# Reading the interface of a minibinder for a DUF7344 domain-containing protein

The starting design is a helical minibinder of 89 residues, and its target is a DUF7344 domain-containing protein.

Target sequence: METLTLEAEFEPEAVDRILSALAHEHNRSVLNYFRNSSESRASLDDLADHVATEETSSGLESSEQVAVHLHHAGLPKIADAGILDYDPRTKTARNRDHPLLASSELLAVA

Starting binder sequence: SAREARLMRMFAVNIERVMDKLDLPPEKAVGAIVAFLVILSPEVARKMKGEVVERVMKRFPGADREALARVFDETFDKELRELEAFRGR

Co-folded model of the target and the binder:
Amino acid sequence: METLTLEAEFEPEAVDRILSALAHEHNRSVLNYFRNSSESRASLDDLADHVATEETSSGLESSEQVAVHLHHAGLPKIADAGILDYDPRTKTARNRDHPLLASSELLAVA
Amino acid sequence: SAREARLMRMFAVNIERVMDKLDLPPEKAVGAIVAFLVILSPEVARKMKGEVVERVMKRFPGADREALARVFDETFDKELRELEAFRGR
């Protein structure tokens, strides 16, 4: 039942994982990319390019540096929270239309 | 109903989790809380306005209660519209 699945996604420990994923600016940029995209998949390299292009306050990170961080930390946290799928072998993230992607308010926090 | 009572208890726990984890000023805390609650159930979230404002006021006694109530209403409407648009795509 969809209601029971949604309730499980908002148990306190699941909320903690979501909040941890949202804490990093790289991750919020990735999630906004998918929120604004019609495509369900994106490669690590495409996501890193997007993040590096958008990060004017950090300014100094290359897409290669961003890709390393997303691959080893950022995307695994998003996947652990259940918001996206990430396959580290193919370096591909996949949008599952998690309802959290509907919220501009949540993607702006932290 | 039993389901509604369960959701309201879970909502109360989530209110505290957002405040514990995000360290936000009171108006932003209300916004984040509302966003989580709307995603789970807009119908139940609407019934919890008083509890949300009360819990934020307890944590931030100097906050402006009327401002928090306005933020609740404004954020609720915005997040509901965003959720409906998302589900319609």

All structures and outcomes here are computed, so they are plausible estimates rather than measurements.

The binder's helix 1 runs along the target from E7 to L19, with R3, R6 and R17 forming salt bridges. From helix 2, F36, I39 and L40 gather around target F10. Helix 4 meets the target's far end: K78, E79 and E82 make polar contacts around target S103 to E105, and F86 rests beside target H98. Each mutant is compared with the parent sequence, meaning the best design up to that point.

## R17Y

Consider R17Y. Does it raise, lower or preserve predicted binding?

Prediction: It preserves it. In helix 1, arginine touches target P12 and forms a salt bridge with D16. Tyrosine keeps only the P12 contact, but binder K21 now pairs with target D16, which may compensate. The parent sequence keeps R17.

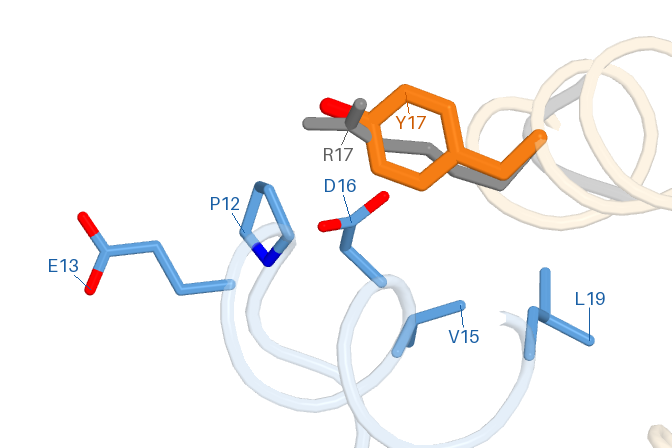
R17Y, with the old side chain gray, the new one orange, and target residues including P12 and D16 blue. These views use one predicted model apiece and draw its polar contacts as dashes; only those that persist from model to model count as bonds in the text.

## F36D

Could F36D give the binder a tighter hold on the target?

Prediction: No, the expected hold is far looser. F36, in helix 2, sits among target F10, V15, I18, L19 and L106. The mutant cannot be placed reliably on the target, so its contacts are unknown, but burying a charge among these hydrophobic residues is probably costly. The replacement is dropped.

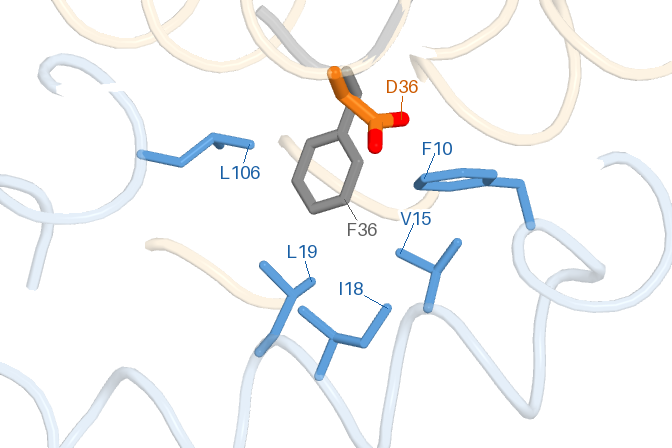
F36D laid onto the earlier design's pose, with target F10, V15, I18, L19 and L106.

## E79K

Is the E79K mutant a poorer binder than the parent sequence?

Prediction: Yes, it is modelled as much poorer. In helix 4, E79 hydrogen-bonds to target S103 and the backbone of E105, despite the nearby negative charge of E105. Lysine might seem to relieve that repulsion, yet the mutant's binding arrangement is uncertain. The hydrogen bonds, which a lysine side chain cannot accept, may matter more. E79 stays.

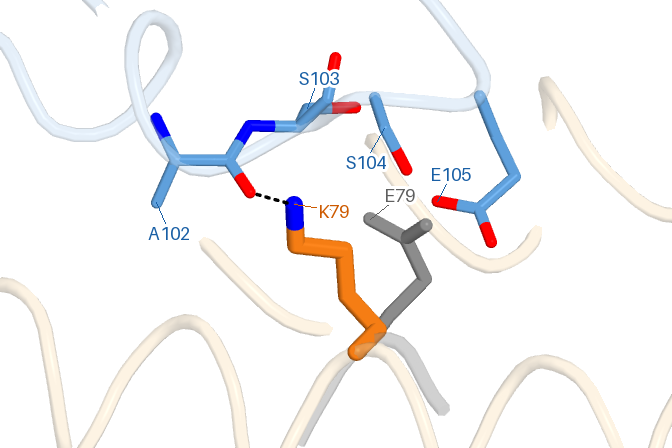
E79K beside target S103, S104 and E105.

## F36L

Is F36L an upgrade?

Prediction: Yes, a predicted upgrade. Phenylalanine touches target F10, V15, I18, L19 and L106, whereas leucine retains only F10, so the contacts alone do not explain the gain. A smaller side chain that is still hydrophobic may let helix 2 settle more comfortably. This mutant becomes the parent sequence.

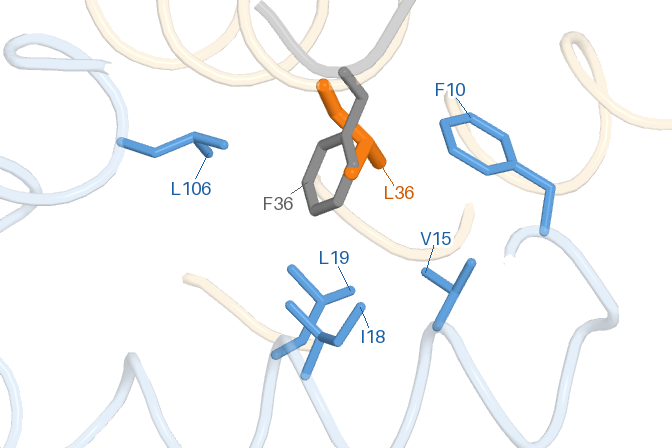
F36L among target F10, V15, I18, L19 and L106.

## F86P

What happens to affinity when F86P is introduced?

Prediction: Computed affinity falls sharply. The ring of F86, in helix 4, lies against target D97, H98, P99, L101 and A102. Proline makes no lasting contact and may also distort the helix. A new salt bridge from binder R87 to target D97 does not make up the difference, and F86 stays.

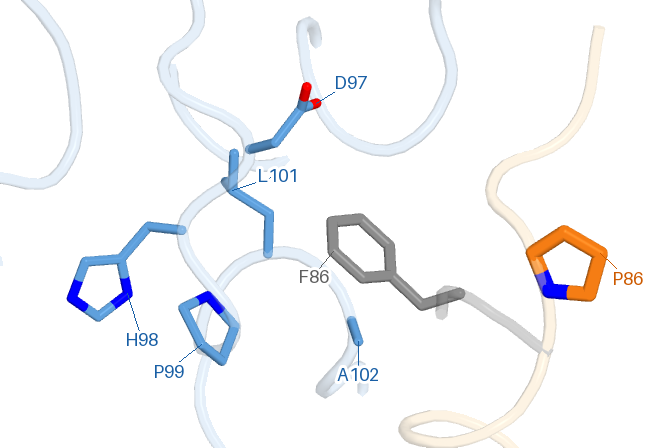
F86P beside target D97, H98, P99, L101 and A102.

## F86I

Consider F86I. Is binding expected to rise, fall or stay level?

Prediction: It falls a long way. Of the target residues that phenylalanine touches between D97 and A102, isoleucine reaches only A102. Elsewhere, binder V13 gains contact with target P12, while binder F11 loses target F10. Hydrophobicity alone seems insufficient without the ring's reach and flat face. The replacement is set aside.

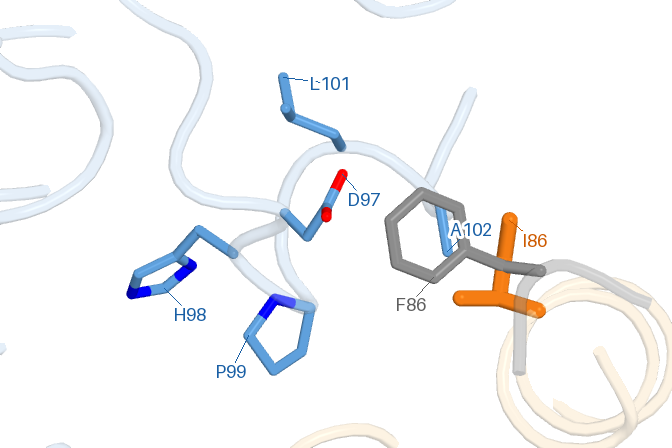
F86I with target D97, H98, P99, L101 and A102.

## R3T

Could R3T tighten the binder's hold?

Prediction: No, the modelled hold stays similar. In the current parent sequence, R3 at the start of helix 1 touches and hydrogen-bonds to the target's T3. The shorter threonine has no consistent partner, which suggests that this contact at the edge is dispensable. R3 is retained.

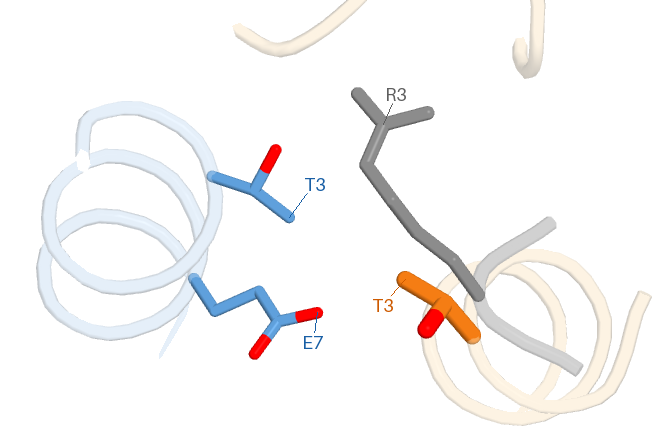
Binder replacement R3T near the target's T3 and E7.

## L40G

Does the L40G mutant bind more poorly than the parent sequence?

Prediction: No, it is predicted to bind better. L40, in helix 2, presses against target L6 and F10. Glycine only grazes F10, while binder V13 gains contact with target P12. Although glycine usually destabilizes helices, removing bulk here may let the surrounding interface fit better. L40G joins F36L in the parent sequence.

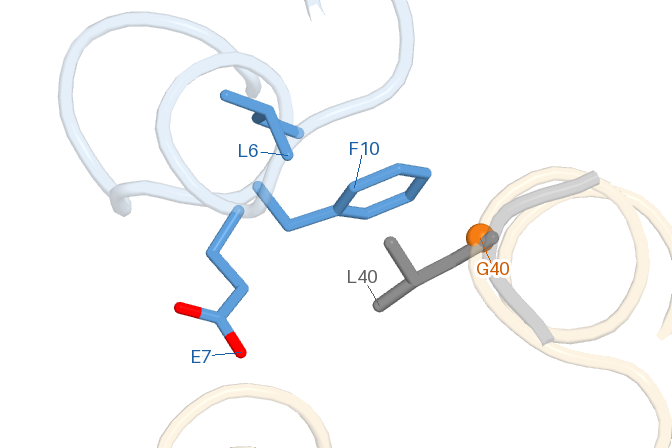
L40G beside target L6, E7 and F10.

## L37H

Does L37H count as an upgrade?

Prediction: No, it is computed to be more of a sidegrade. Neither leucine nor histidine keeps up any contact with the target from this helix 2 position, which probably explains why the added polarity matters little. The parent sequence is unchanged.

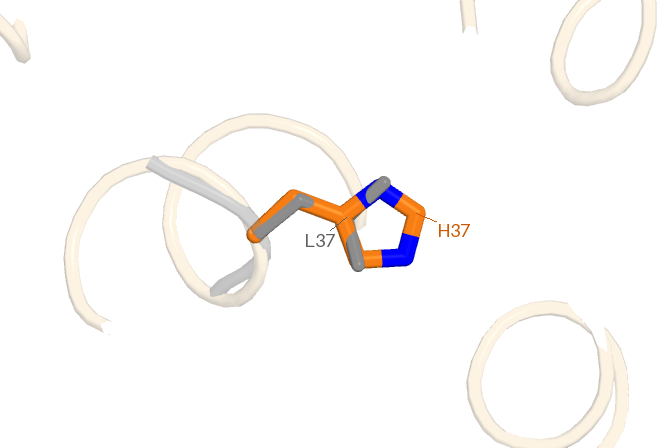
L37H, with no target residue close enough to be drawn.

## L36Y

How does affinity respond to L36Y?

Prediction: Expected affinity drops steeply. Leucine touches target F10. Tyrosine also reaches V15, I18 and L106 and hydrogen-bonds to the backbone of target E9, but binder V13 loses target P12. The large ring may crowd the interface, and its hydroxyl may be costly to bury. More contacts need not mean a better fit, and L36 stays.

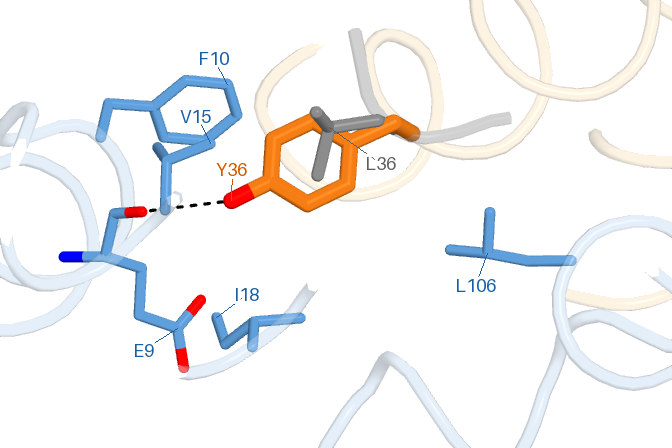
L36Y among target E9, F10, V15, I18 and L106.

## F86I on the F36L+L40G background

Consider F86I now that the binder carries G40. Does it raise, lower or preserve binding?

Prediction: It greatly lowers predicted binding. Phenylalanine here touches target D97, H98 and A102, and isoleucine again keeps only A102. The extra room at helix 2 apparently does nothing to ease the need for a broad side chain on helix 4. F86 remains.

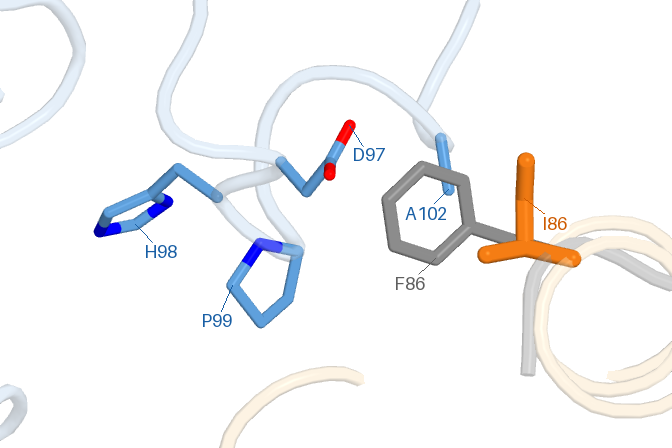
F86I beside target D97, H98, P99 and A102.

## E82T

Could E82T give the binder a firmer grip?

Prediction: No, the modelled grip is much weaker. From helix 4, E82 forms a salt bridge with target R35 and hydrogen-bonds to both the side chain and backbone of S104. Threonine, short and neutral, merely touches target A102. Binder M10 also loses target E7, while binder A35 and E79 lose, respectively, a contact and a backbone hydrogen bond with target E105. Glutamate may therefore anchor more than its own site, and it is kept.

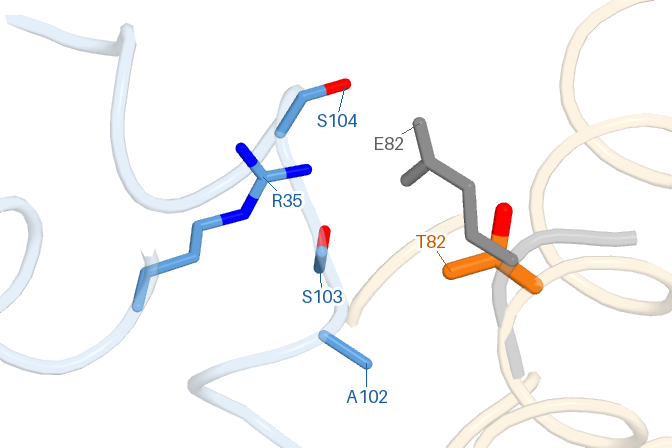
E82T with target R35, A102, S103 and S104.

## E16D

Is the E16D mutant a poorer binder than the parent sequence?

Prediction: No, it is expected to be roughly equivalent. Neither acidic side chain engages the target steadily from this helix 1 position, and the charge is conserved. Binder L22 loses contact with target V109 at little apparent cost. The replacement is not carried forward.

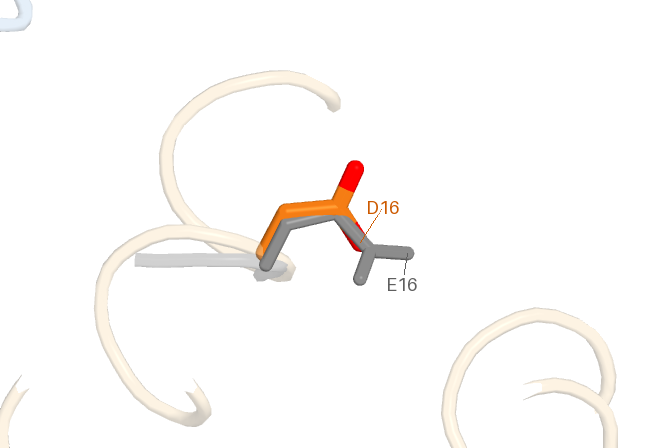
E16D, with no target residue near enough to show.

## E82Y

Is E82Y an upgrade?

Prediction: No, a large predicted downgrade. Tyrosine rests against target S104 but lacks glutamate's hydrogen bonds to it and the salt bridge to target R35. Binder L22 shifts from target V109 to A110, binder L36 gains target L106, and target E105 gains packing from binder K78 while losing A35. As with threonine, packing seems a poor substitute for the carboxylate. E82 stays.

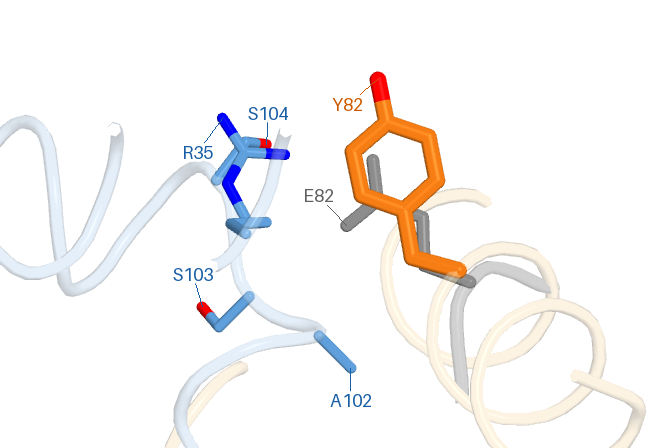
E82Y beside target R35, A102, S103 and S104.

## L36F

What happens to affinity when L36F restores the starting residue?

Prediction: Computed affinity falls. Leucine touches target F10, whereas phenylalanine now lies against V15, I18 and L106 instead. Leucine thus comes out ahead with either L40 or G40 in the binder, supporting the inference that an aromatic ring is too bulky here. The parent sequence keeps L36.

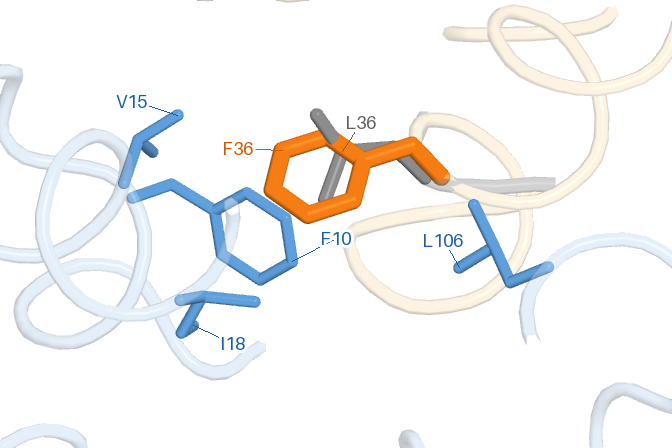
L36F among target F10, V15, I18 and L106.

## L83P

Consider L83P. Does it strengthen, weaken or preserve binding?

Prediction: It severely weakens modelled binding. L83 only brushes target P99 and A102, and proline has no stable contact, so little is lost directly. However, binder M10 loses target E7, and binder A35 loses target E105. Proline probably disrupts helix 4 between E82 and F86, which would outweigh any relief as the charges of binder E79 and target E105 move apart. L83 is retained.

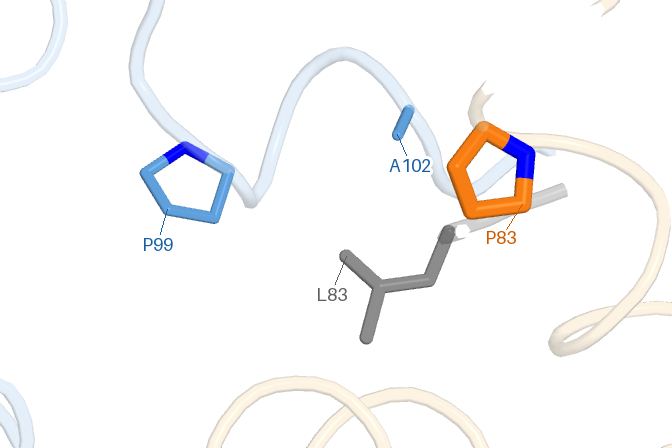
L83P near target P99 and A102.

## N14A

Could N14A give the binder a tighter hold on the target?

Prediction: Yes, the predicted hold is tighter. In helix 1, asparagine hydrogen-bonds to the backbone of target F10 and touches V15. Alanine gives up that bond and nestles against both residues. A small, nonpolar side chain that favors helices plausibly suits this hydrophobic surface better than an amide. The replacement is carried forward.

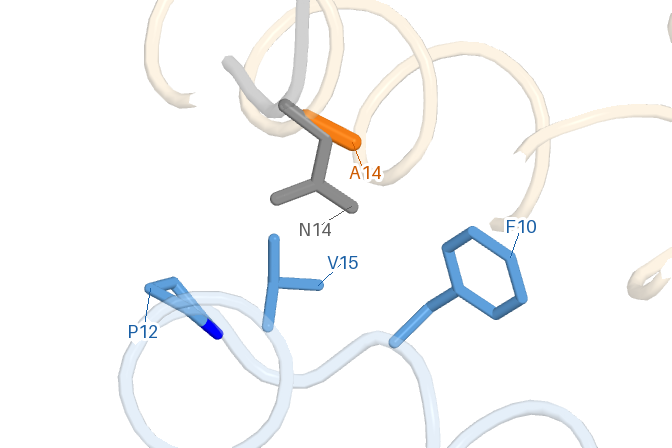
N14A beside target F10, P12 and V15.

## The final design: N14A+F36L+L40G

The best design overall combines N14A+F36L+L40G. It is predicted to be far better than the start, and its interface is modelled with confidence.

Final binder sequence: SAREARLMRMFAVAIERVMDKLDLPPEKAVGAIVALLVIGSPEVARKMKGEVVERVMKRFPGADREALARVFDETFDKELRELEAFRGR

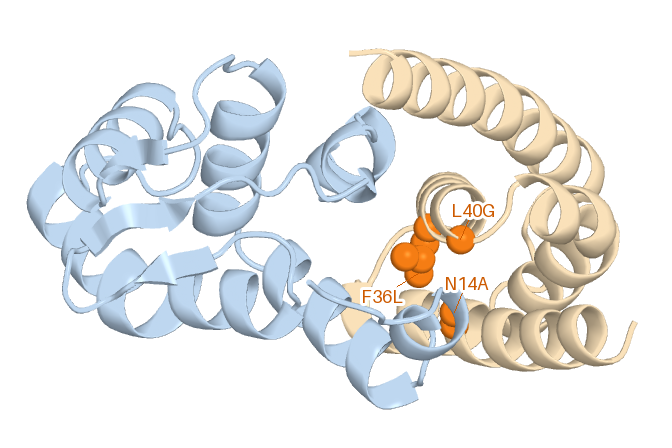
The final complex, with the target pale blue, the binder pale orange, and side chains that differ from the start as orange spheres.

## What this target wants from a binder

Around target F10 and V15, the predictions favor compact, uncharged binder residues: alanine at 14, leucine at 36 and glycine at 40. Each is smaller than the residue it replaces, suggesting that this surface is easily crowded. At 36, phenylalanine fares worse than leucine, and tyrosine and aspartate are heavily penalized.

On helix 4, the predictions favor keeping specific chemistry. Binder E79 supplies hydrogen bonds to target S103 and the E105 backbone, binder E82 links target R35 and S104, and binder F86 spreads its ring over the target's D97 to A102 stretch. Every replacement tried at these positions carries a large predicted cost. By contrast, binder positions 3, 16, 17 and 37 each tolerate the one replacement tried.

The predictions therefore favor designs that avoid charge or aromatic bulk at 36, keep proline out of helix 4, and preserve both the carboxylates at 79 and 82 and the ring at 86.